Our target is a polymerase beta nucleotidyltransferase domain-containing protein from Runella, shown here as a sequence that may be only one domain of it. Proteins of this family typically transfer nucleotides onto other molecules.

Target sequence: MQSLTTIIQYLENSLFFQTYNLEKIGIFGSVAREEDANDLDLLIDGDPSDFKKWIQFKEKIEADLAIKVDIMFEKYADPIILYRAKKDLIYATRH

The binder is a nanobody, a single antibody domain that reaches its target mostly through three loops, CDR1 to CDR3.

Starting binder sequence: QVQLQESGGGLVQAGGSLRVSCAASGRDTSNYDMAWFRQAPGKEREFLAAMTWDGRPHYGDSVRGRFTISRDYAKNSVDLQLDGLRPEDTAVYYCAAGRRRPSGFNPLELDYWGQGTQVTVSS

Residues in both chains are numbered sequentially as shown, not by an antibody scheme. The site on the target has a greasy floor, made of Phe51, Trp54 and Ile55 on a helix and Ile71, Met72 and Phe73 on a strand. Around it lie Tyr76 and a scatter of charges: Asp41, Asp47, Asp70 and Asp78, with Lys52, Lys58 and Lys75. In the starting model, the binder's CDR3 covers the floor while CDR2 sits near Tyr76 and Asp78. Structures and rankings here are all computed, and no experiment stands behind them.

Problem: Any binding benefit from H58F in CDR2 together with S103F and P107I in CDR3?

Solution: Yes, a predicted benefit, and all three mutations carry forward. Position 58 rests on the target's Tyr76 before and after. Ser103 offers only a backbone hydrogen bond to Asp78; Phe103 keeps it and also reaches Phe28, Asp41, Asp70 and Met72. Ile107 keeps Pro48 and Tyr76, trading Phe73 for Phe51. The extra greasy surface at 103 probably helps, but the three mutations arrive together, so none can claim the gain.

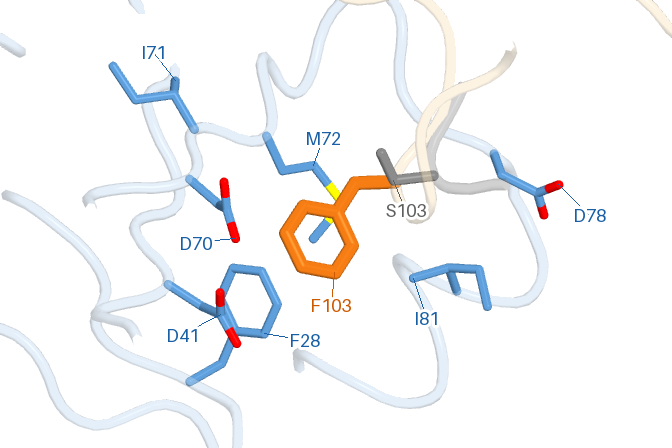
S103F in close-up, with the old side chain gray, the new one orange and target residues including Phe28, Asp41, Asp70 and Met72 in blue. Dashes in these pictures mark polar contacts in a single prediction; the discussion ignores those that don't recur across predictions.

Problem: What is the net effect on binding when the best design so far is altered to give the F103Y, E109G variant, both in CDR3?

Solution: A predicted net loss, so neither mutation is kept. Tyr103 holds the packing of Phe103, adds Ile81 and gains a hydrogen bond to the target's Asp41, but the backbone bond to Asp78 goes. Glu109 forms a salt bridge with Lys58, and Gly109 has no side chain to replace it. That lost charge pairing may matter, though the design can't separate it from the change at 103.

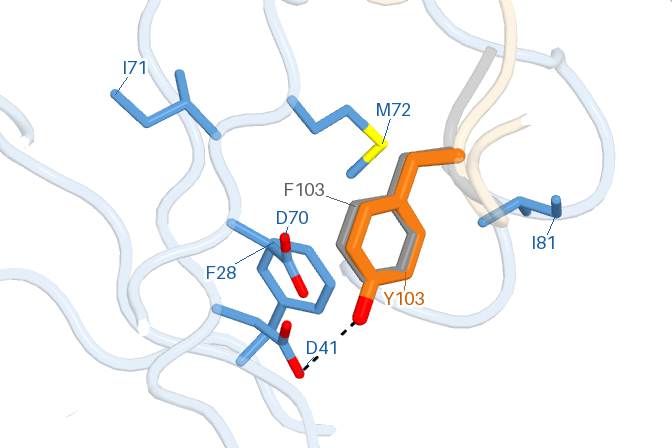
F103Y in close-up, near Phe28, Asp41, Asp70, Met72 and Ile81 of the target.

Problem: I would like to ask, if you don't mind, whether L108I, in the middle of CDR3, is bad news for the binding of the binder.

Solution: No, it's good news: the predicted gain is large, and Ile108 joins the best design so far. Leu108 already packs on the target's Phe51, Trp54, Ile55 and Phe73. Ile108 keeps all four and adds Lys58, while the binder's Asn106 now also touches Phe73. Both side chains are greasy and equal in size, so the different branching may simply fit better here. The contacts alone hardly explain so big a step.

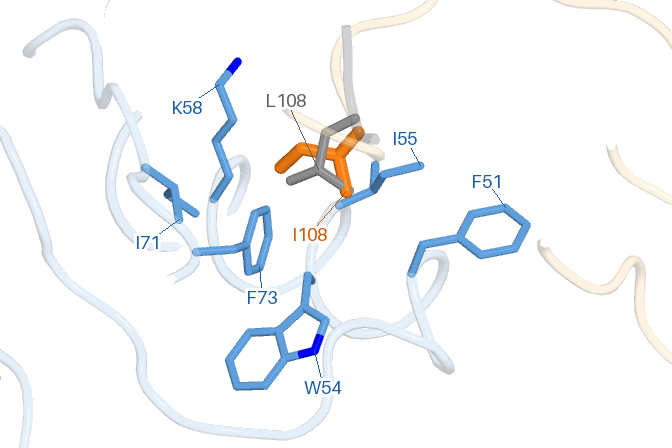
L108I in close-up, over Phe51, Trp54, Ile55, Lys58 and Phe73 of the target.

Problem: Any binding benefit from F58L in CDR2?

Solution: None. It's a predicted liability, and Phe58 stays. Leu58 still rests on the target's Tyr76, but it has no aromatic ring to set against that tyrosine, which is the likeliest reason for the loss. Nearby, Phe105 loses its backbone hydrogen bond to Tyr76 and Ile107 its packing there. Arg56 gains a side-chain hydrogen bond to the backbone of Tyr76, evidently not enough to compensate.

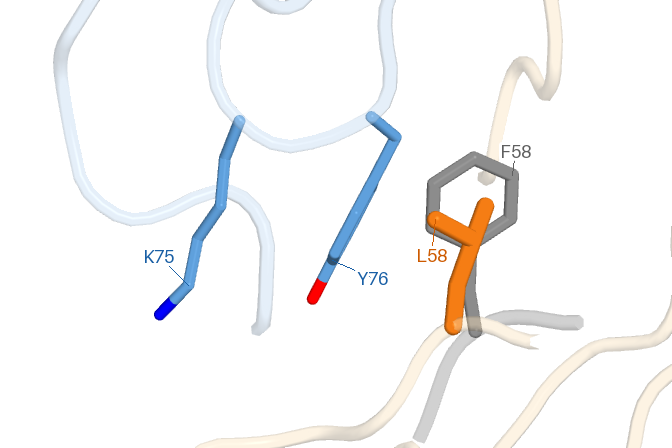
F58L in close-up, beside Lys75 and Tyr76 of the target.

Problem: What is the net effect on binding when the best design so far is altered to give the F105L variant, in CDR3?

Solution: A large net loss, by prediction, and Phe105 is retained. On paper little changes: Leu105 keeps both the backbone hydrogen bond to the target's Tyr76 and the packing on it. Elsewhere, Ile107 loses Phe73 while Trp113 gains Phe51. The plain difference is that leucine lacks an aromatic ring to lay against Tyr76, though that is an inference the contact list doesn't prove.

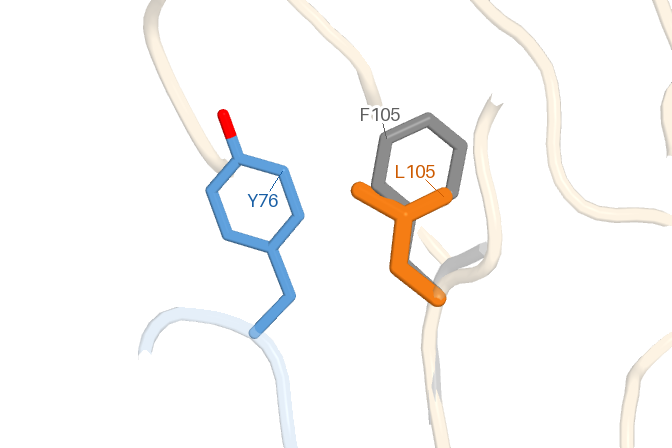
F105L in close-up, against Tyr76 of the target.

Problem: I would like to ask, if you don't mind, whether F103Q in CDR3 is bad news for the binding of the binder.

Solution: Yes, it's bad news, with a large predicted loss, so Phe103 remains. The backbone hydrogen bond to Asp78 survives, but Gln103 gives up Phe28, Asp41 and Asp70, keeping Met72 and picking up Ile81. A polar, non-aromatic side chain is probably a poor substitute for phenylalanine in a pocket lined by Phe28 and Met72.

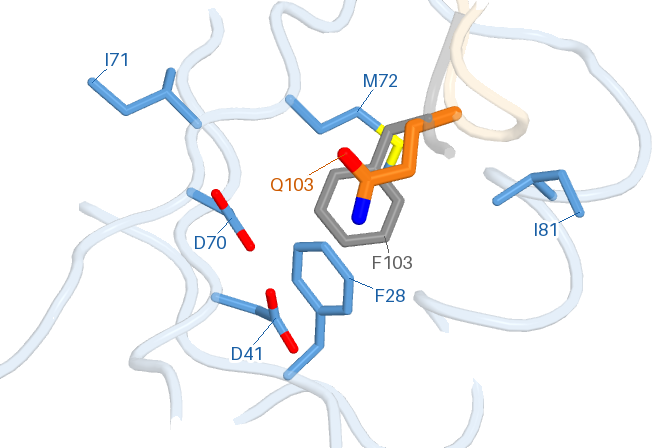
F103Q in close-up, near Phe28, Asp41, Asp70, Met72 and Ile81 of the target.

Problem: Any binding benefit from Y59F in CDR2 together with R99P at the start of CDR3?

Solution: Yes, a predicted benefit, and both mutations join the best design so far. Yet neither position has a steady contact with the target, before or after. Binder Arg101 no longer sits near the like-charged Lys68, but Asp61 now lies close to Asp47 and Arg64 close to Lys75, two new pairs of like charges. The contacts don't explain the gain, and nothing here tells the two mutations apart.

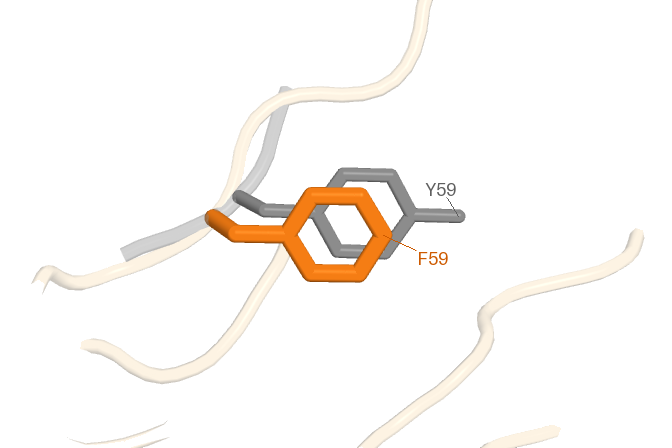
Y59F in close-up, with no target residue near enough to be drawn.

Problem: What is the net effect on binding when the best design so far is altered to give the F58P variant, in CDR2?

Solution: A large net loss in predicted binding; Phe58 stays put. Pro58 still touches the target's Tyr76, but Arg56 loses its side-chain hydrogen bond to the backbone of Ala77, and Phe105 its backbone bond to Tyr76. Relief of the like charges between Asp61 and Asp47 doesn't rescue the design. Proline, like leucine at this position, brings no aromatic ring to Tyr76, which may be the common cause.

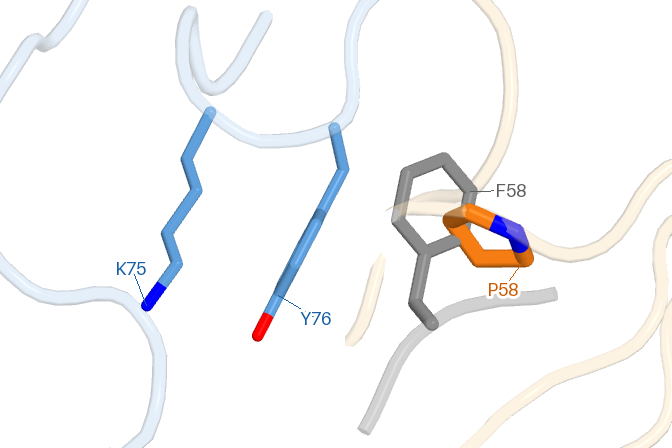
F58P in close-up, beside Lys75 and Tyr76 of the target.

Problem: I would like to ask, if you don't mind, whether G104F, I107V and I108L, all in CDR3, are bad news for the binding of the binder.

Solution: Yes, they're bad news: a large predicted loss, and none is adopted. Gly104 only grazes Tyr76, Ala77 and Asp78, while Ile107 and Ile108 cover Pro48, Phe51, Trp54, Ile55, Lys58, Phe73 and Tyr76 between them. In the variant, the model can't place the three new side chains reliably. A bulky phenylalanine where glycine has no side chain may crowd the loop, but the blame can't be divided.

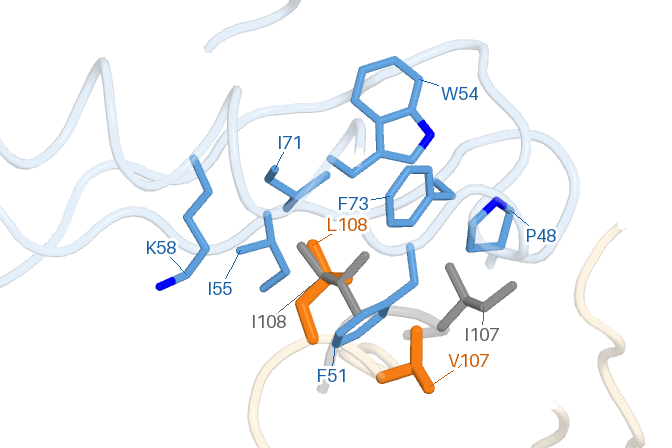
I107V and I108L in close-up, around Pro48, Phe51, Trp54, Ile55, Lys58 and Phe73 of the target.

Problem: Any binding benefit from I108G in CDR3?

Solution: None. It's a large predicted liability, and Ile108 is kept. That isoleucine packs on the target's Phe51, Trp54, Ile55, Lys58 and Phe73. Glycine has no side chain to fill the space, the likely reason that the model loses any dependable placement here.

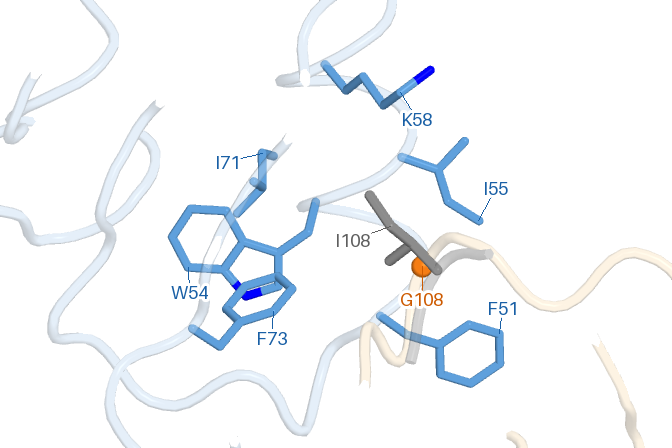
I108G in close-up, over Phe51, Trp54, Ile55, Lys58 and Phe73 of the target.

Problem: What is the net effect on binding when the best design so far is altered to give the F105W variant, in CDR3?

Solution: A large net loss, as predicted, so Phe105 holds its place. Trp105 is aromatic and keeps both the packing on the target's Tyr76 and the backbone hydrogen bond to it. The listed contacts therefore don't explain the drop. Tryptophan's larger size is a reasonable suspect, and an aromatic ring alone is evidently not sufficient.

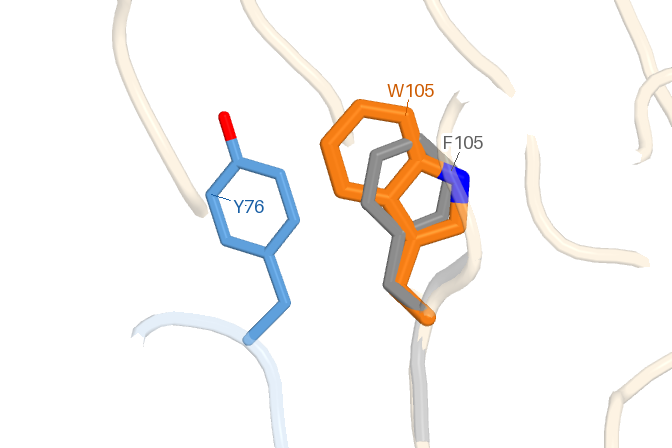
F105W in close-up, against Tyr76 of the target.

Problem: I would like to ask, if you don't mind, whether P102M with F105E, both in CDR3, is bad news for the binding of the binder.

Solution: Yes, it's bad news, a large predicted loss, and both mutations are dropped. Pro102 makes only glancing contact with the target's Ile81, whereas Phe105 packs on Tyr76 and bonds to its backbone. Neither new side chain gets a trustworthy position. Swapping an aromatic ring for a charged glutamate probably hurts, but Met102 may contribute too.

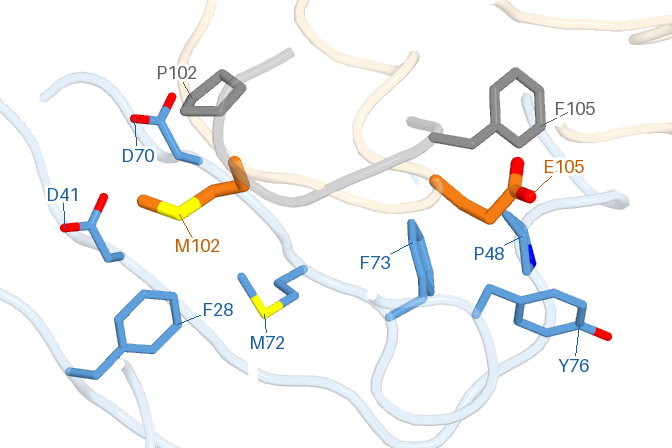
P102M and F105E in close-up, near Asp41, Phe73 and Tyr76 of the target.

Problem: Any binding benefit from F105L combined with I108L in CDR3?

Solution: None. It's a large predicted liability, and both original residues stay. Leu105 still packs on the target's Tyr76 but loses the backbone hydrogen bond; Leu108 loses Ile55 and Lys58. New salt bridges form, Glu44 with Lys52 and Arg56 with Asp78, but they don't offset the damage. The likely problem is a poorer fit over the greasy floor, with the two shares unresolved.

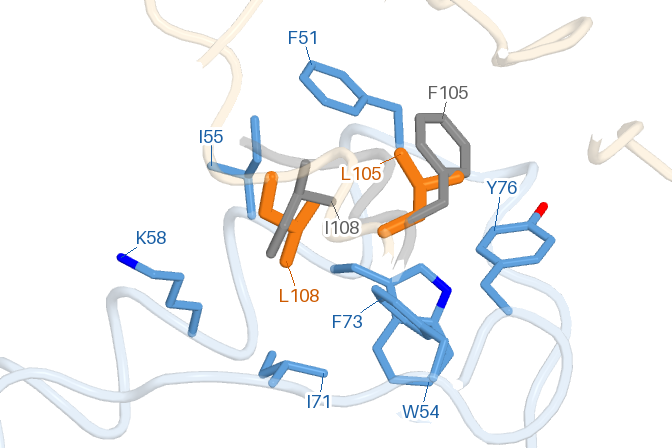
F105L and I108L in close-up, around Phe51, Trp54, Ile55, Lys58 and Tyr76 of the target.

Problem: What is the net effect on binding when the best design so far is altered to give the F103W, N106L variant, both in CDR3?

Solution: A large net loss in predicted binding, and neither mutation is taken up. Phe103 packs on Phe28, Asp41, Asp70 and Met72, while the side chain of Asn106 hydrogen-bonds to the backbone of Ile71. The modelled positions of Trp103 and Leu106 can't be relied on. Leucine's side chain can't form hydrogen bonds, which may be part of the cost; the larger ring at 103 may be another.

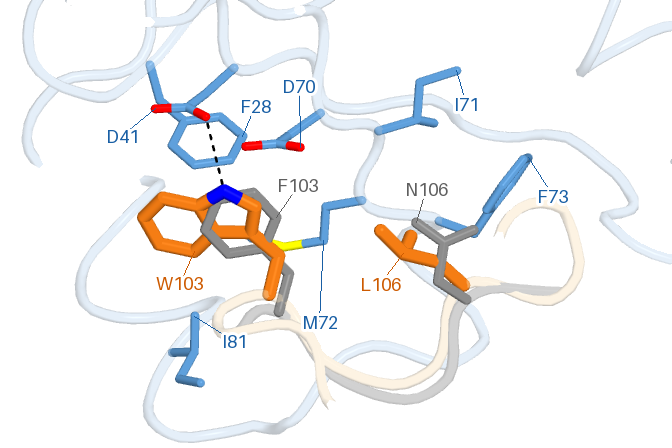
F103W and N106L in close-up, near Phe28, Asp70, Ile71, Met72 and Phe73 of the target.

Problem: I would like to ask, if you don't mind, whether R56H in CDR2 with F105Y and N106G in CDR3 is bad news for the binding of the binder.

Solution: Yes, it's bad news, with a large predicted loss, and all three are left out. The mutations touch two side-chain hydrogen bonds to the target's backbone, Arg56 to Ala77 and Asn106 to Ile71, plus the packing of Phe105 on Tyr76. No new side chain is placed with confidence. Glycine certainly can't replace asparagine's side-chain bond, but how much each mutation costs stays unknown.

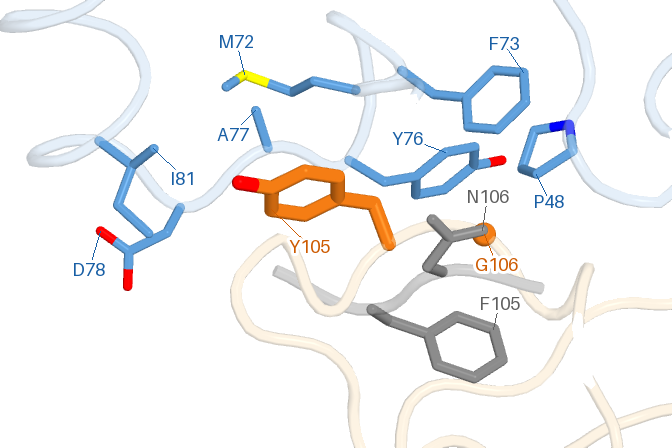
F105Y and N106G in close-up, near Phe73, Tyr76, Ala77 and Asp78 of the target.

Problem: Any binding benefit from R56N in CDR2 together with F105L in CDR3?

Solution: None. It's a large predicted liability, and the best design so far is unchanged. Asn56 has no steady contact, so Arg56's hydrogen bond to the backbone of Ala77 is gone. Leu105 keeps its packing and backbone bond at Tyr76, and Glu44 gains a salt bridge with Lys52. Since F105L alone already brings a large predicted loss, the missing aromatic ring may account for much of this one; the share due to Asn56 is unclear.

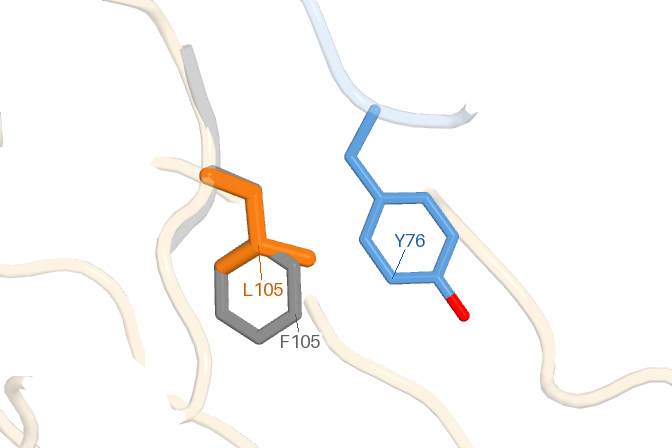
F105L in close-up, against Tyr76 of the target.

The overall best design therefore carries H58F, Y59F, R99P, S103F, P107I and L108I, and its predicted improvement over the starting binder is large.

Final binder sequence: QVQLQESGGGLVQAGGSLRVSCAASGRDTSNYDMAWFRQAPGKEREFLAAMTWDGRPFFGDSVRGRFTISRDYAKNSVDLQLDGLRPEDTAVYYCAAGPRRPFGFNIIELDYWGQGTQVTVSS

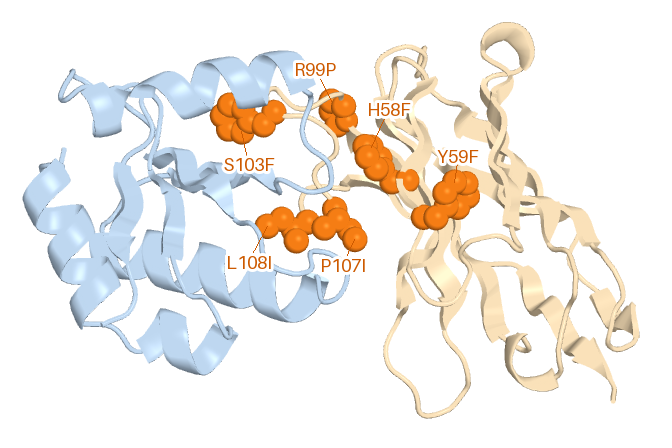
The whole final complex, with the target pale blue, the binder pale orange and the side chains that differ from the start as orange spheres.

What does this target want from a binder? The predictions favor a greasy CDR3 with closely matched shapes. Position 108 is the clearest case: isoleucine over Phe51, Trp54, Ile55 and Phe73 beats leucine in a direct swap, and glycine fails. Position 105 favors phenylalanine against Tyr76; leucine and tryptophan each fail alone, while glutamate and tyrosine fail only in company. Position 103 favors phenylalanine near Phe28 and Met72. Glutamine fails there alone, but the cases against tyrosine and tryptophan are blurred by partner mutations.

In CDR2, phenylalanine at 58 suits Tyr76 better than leucine or proline does. Keeping Asn106 and Arg56 for their hydrogen bonds to the target's backbone, and Glu109 for its salt bridge with Lys58, looks sensible, though none of them is tested alone. Isoleucine at 107 is likewise supported only in combination, and the benefit of Y59F with R99P remains unexplained.

What to avoid, then, is trimming or swapping the greasy residues at 58, 103, 105 and 108, or counting on new salt bridges at the rim to make up for it. Some like charges still face each other in the final model, such as binder Asp54 near target Asp78 and binder Arg64 near target Lys75. No design here changes those binder residues, so whether relieving them would help is an open question.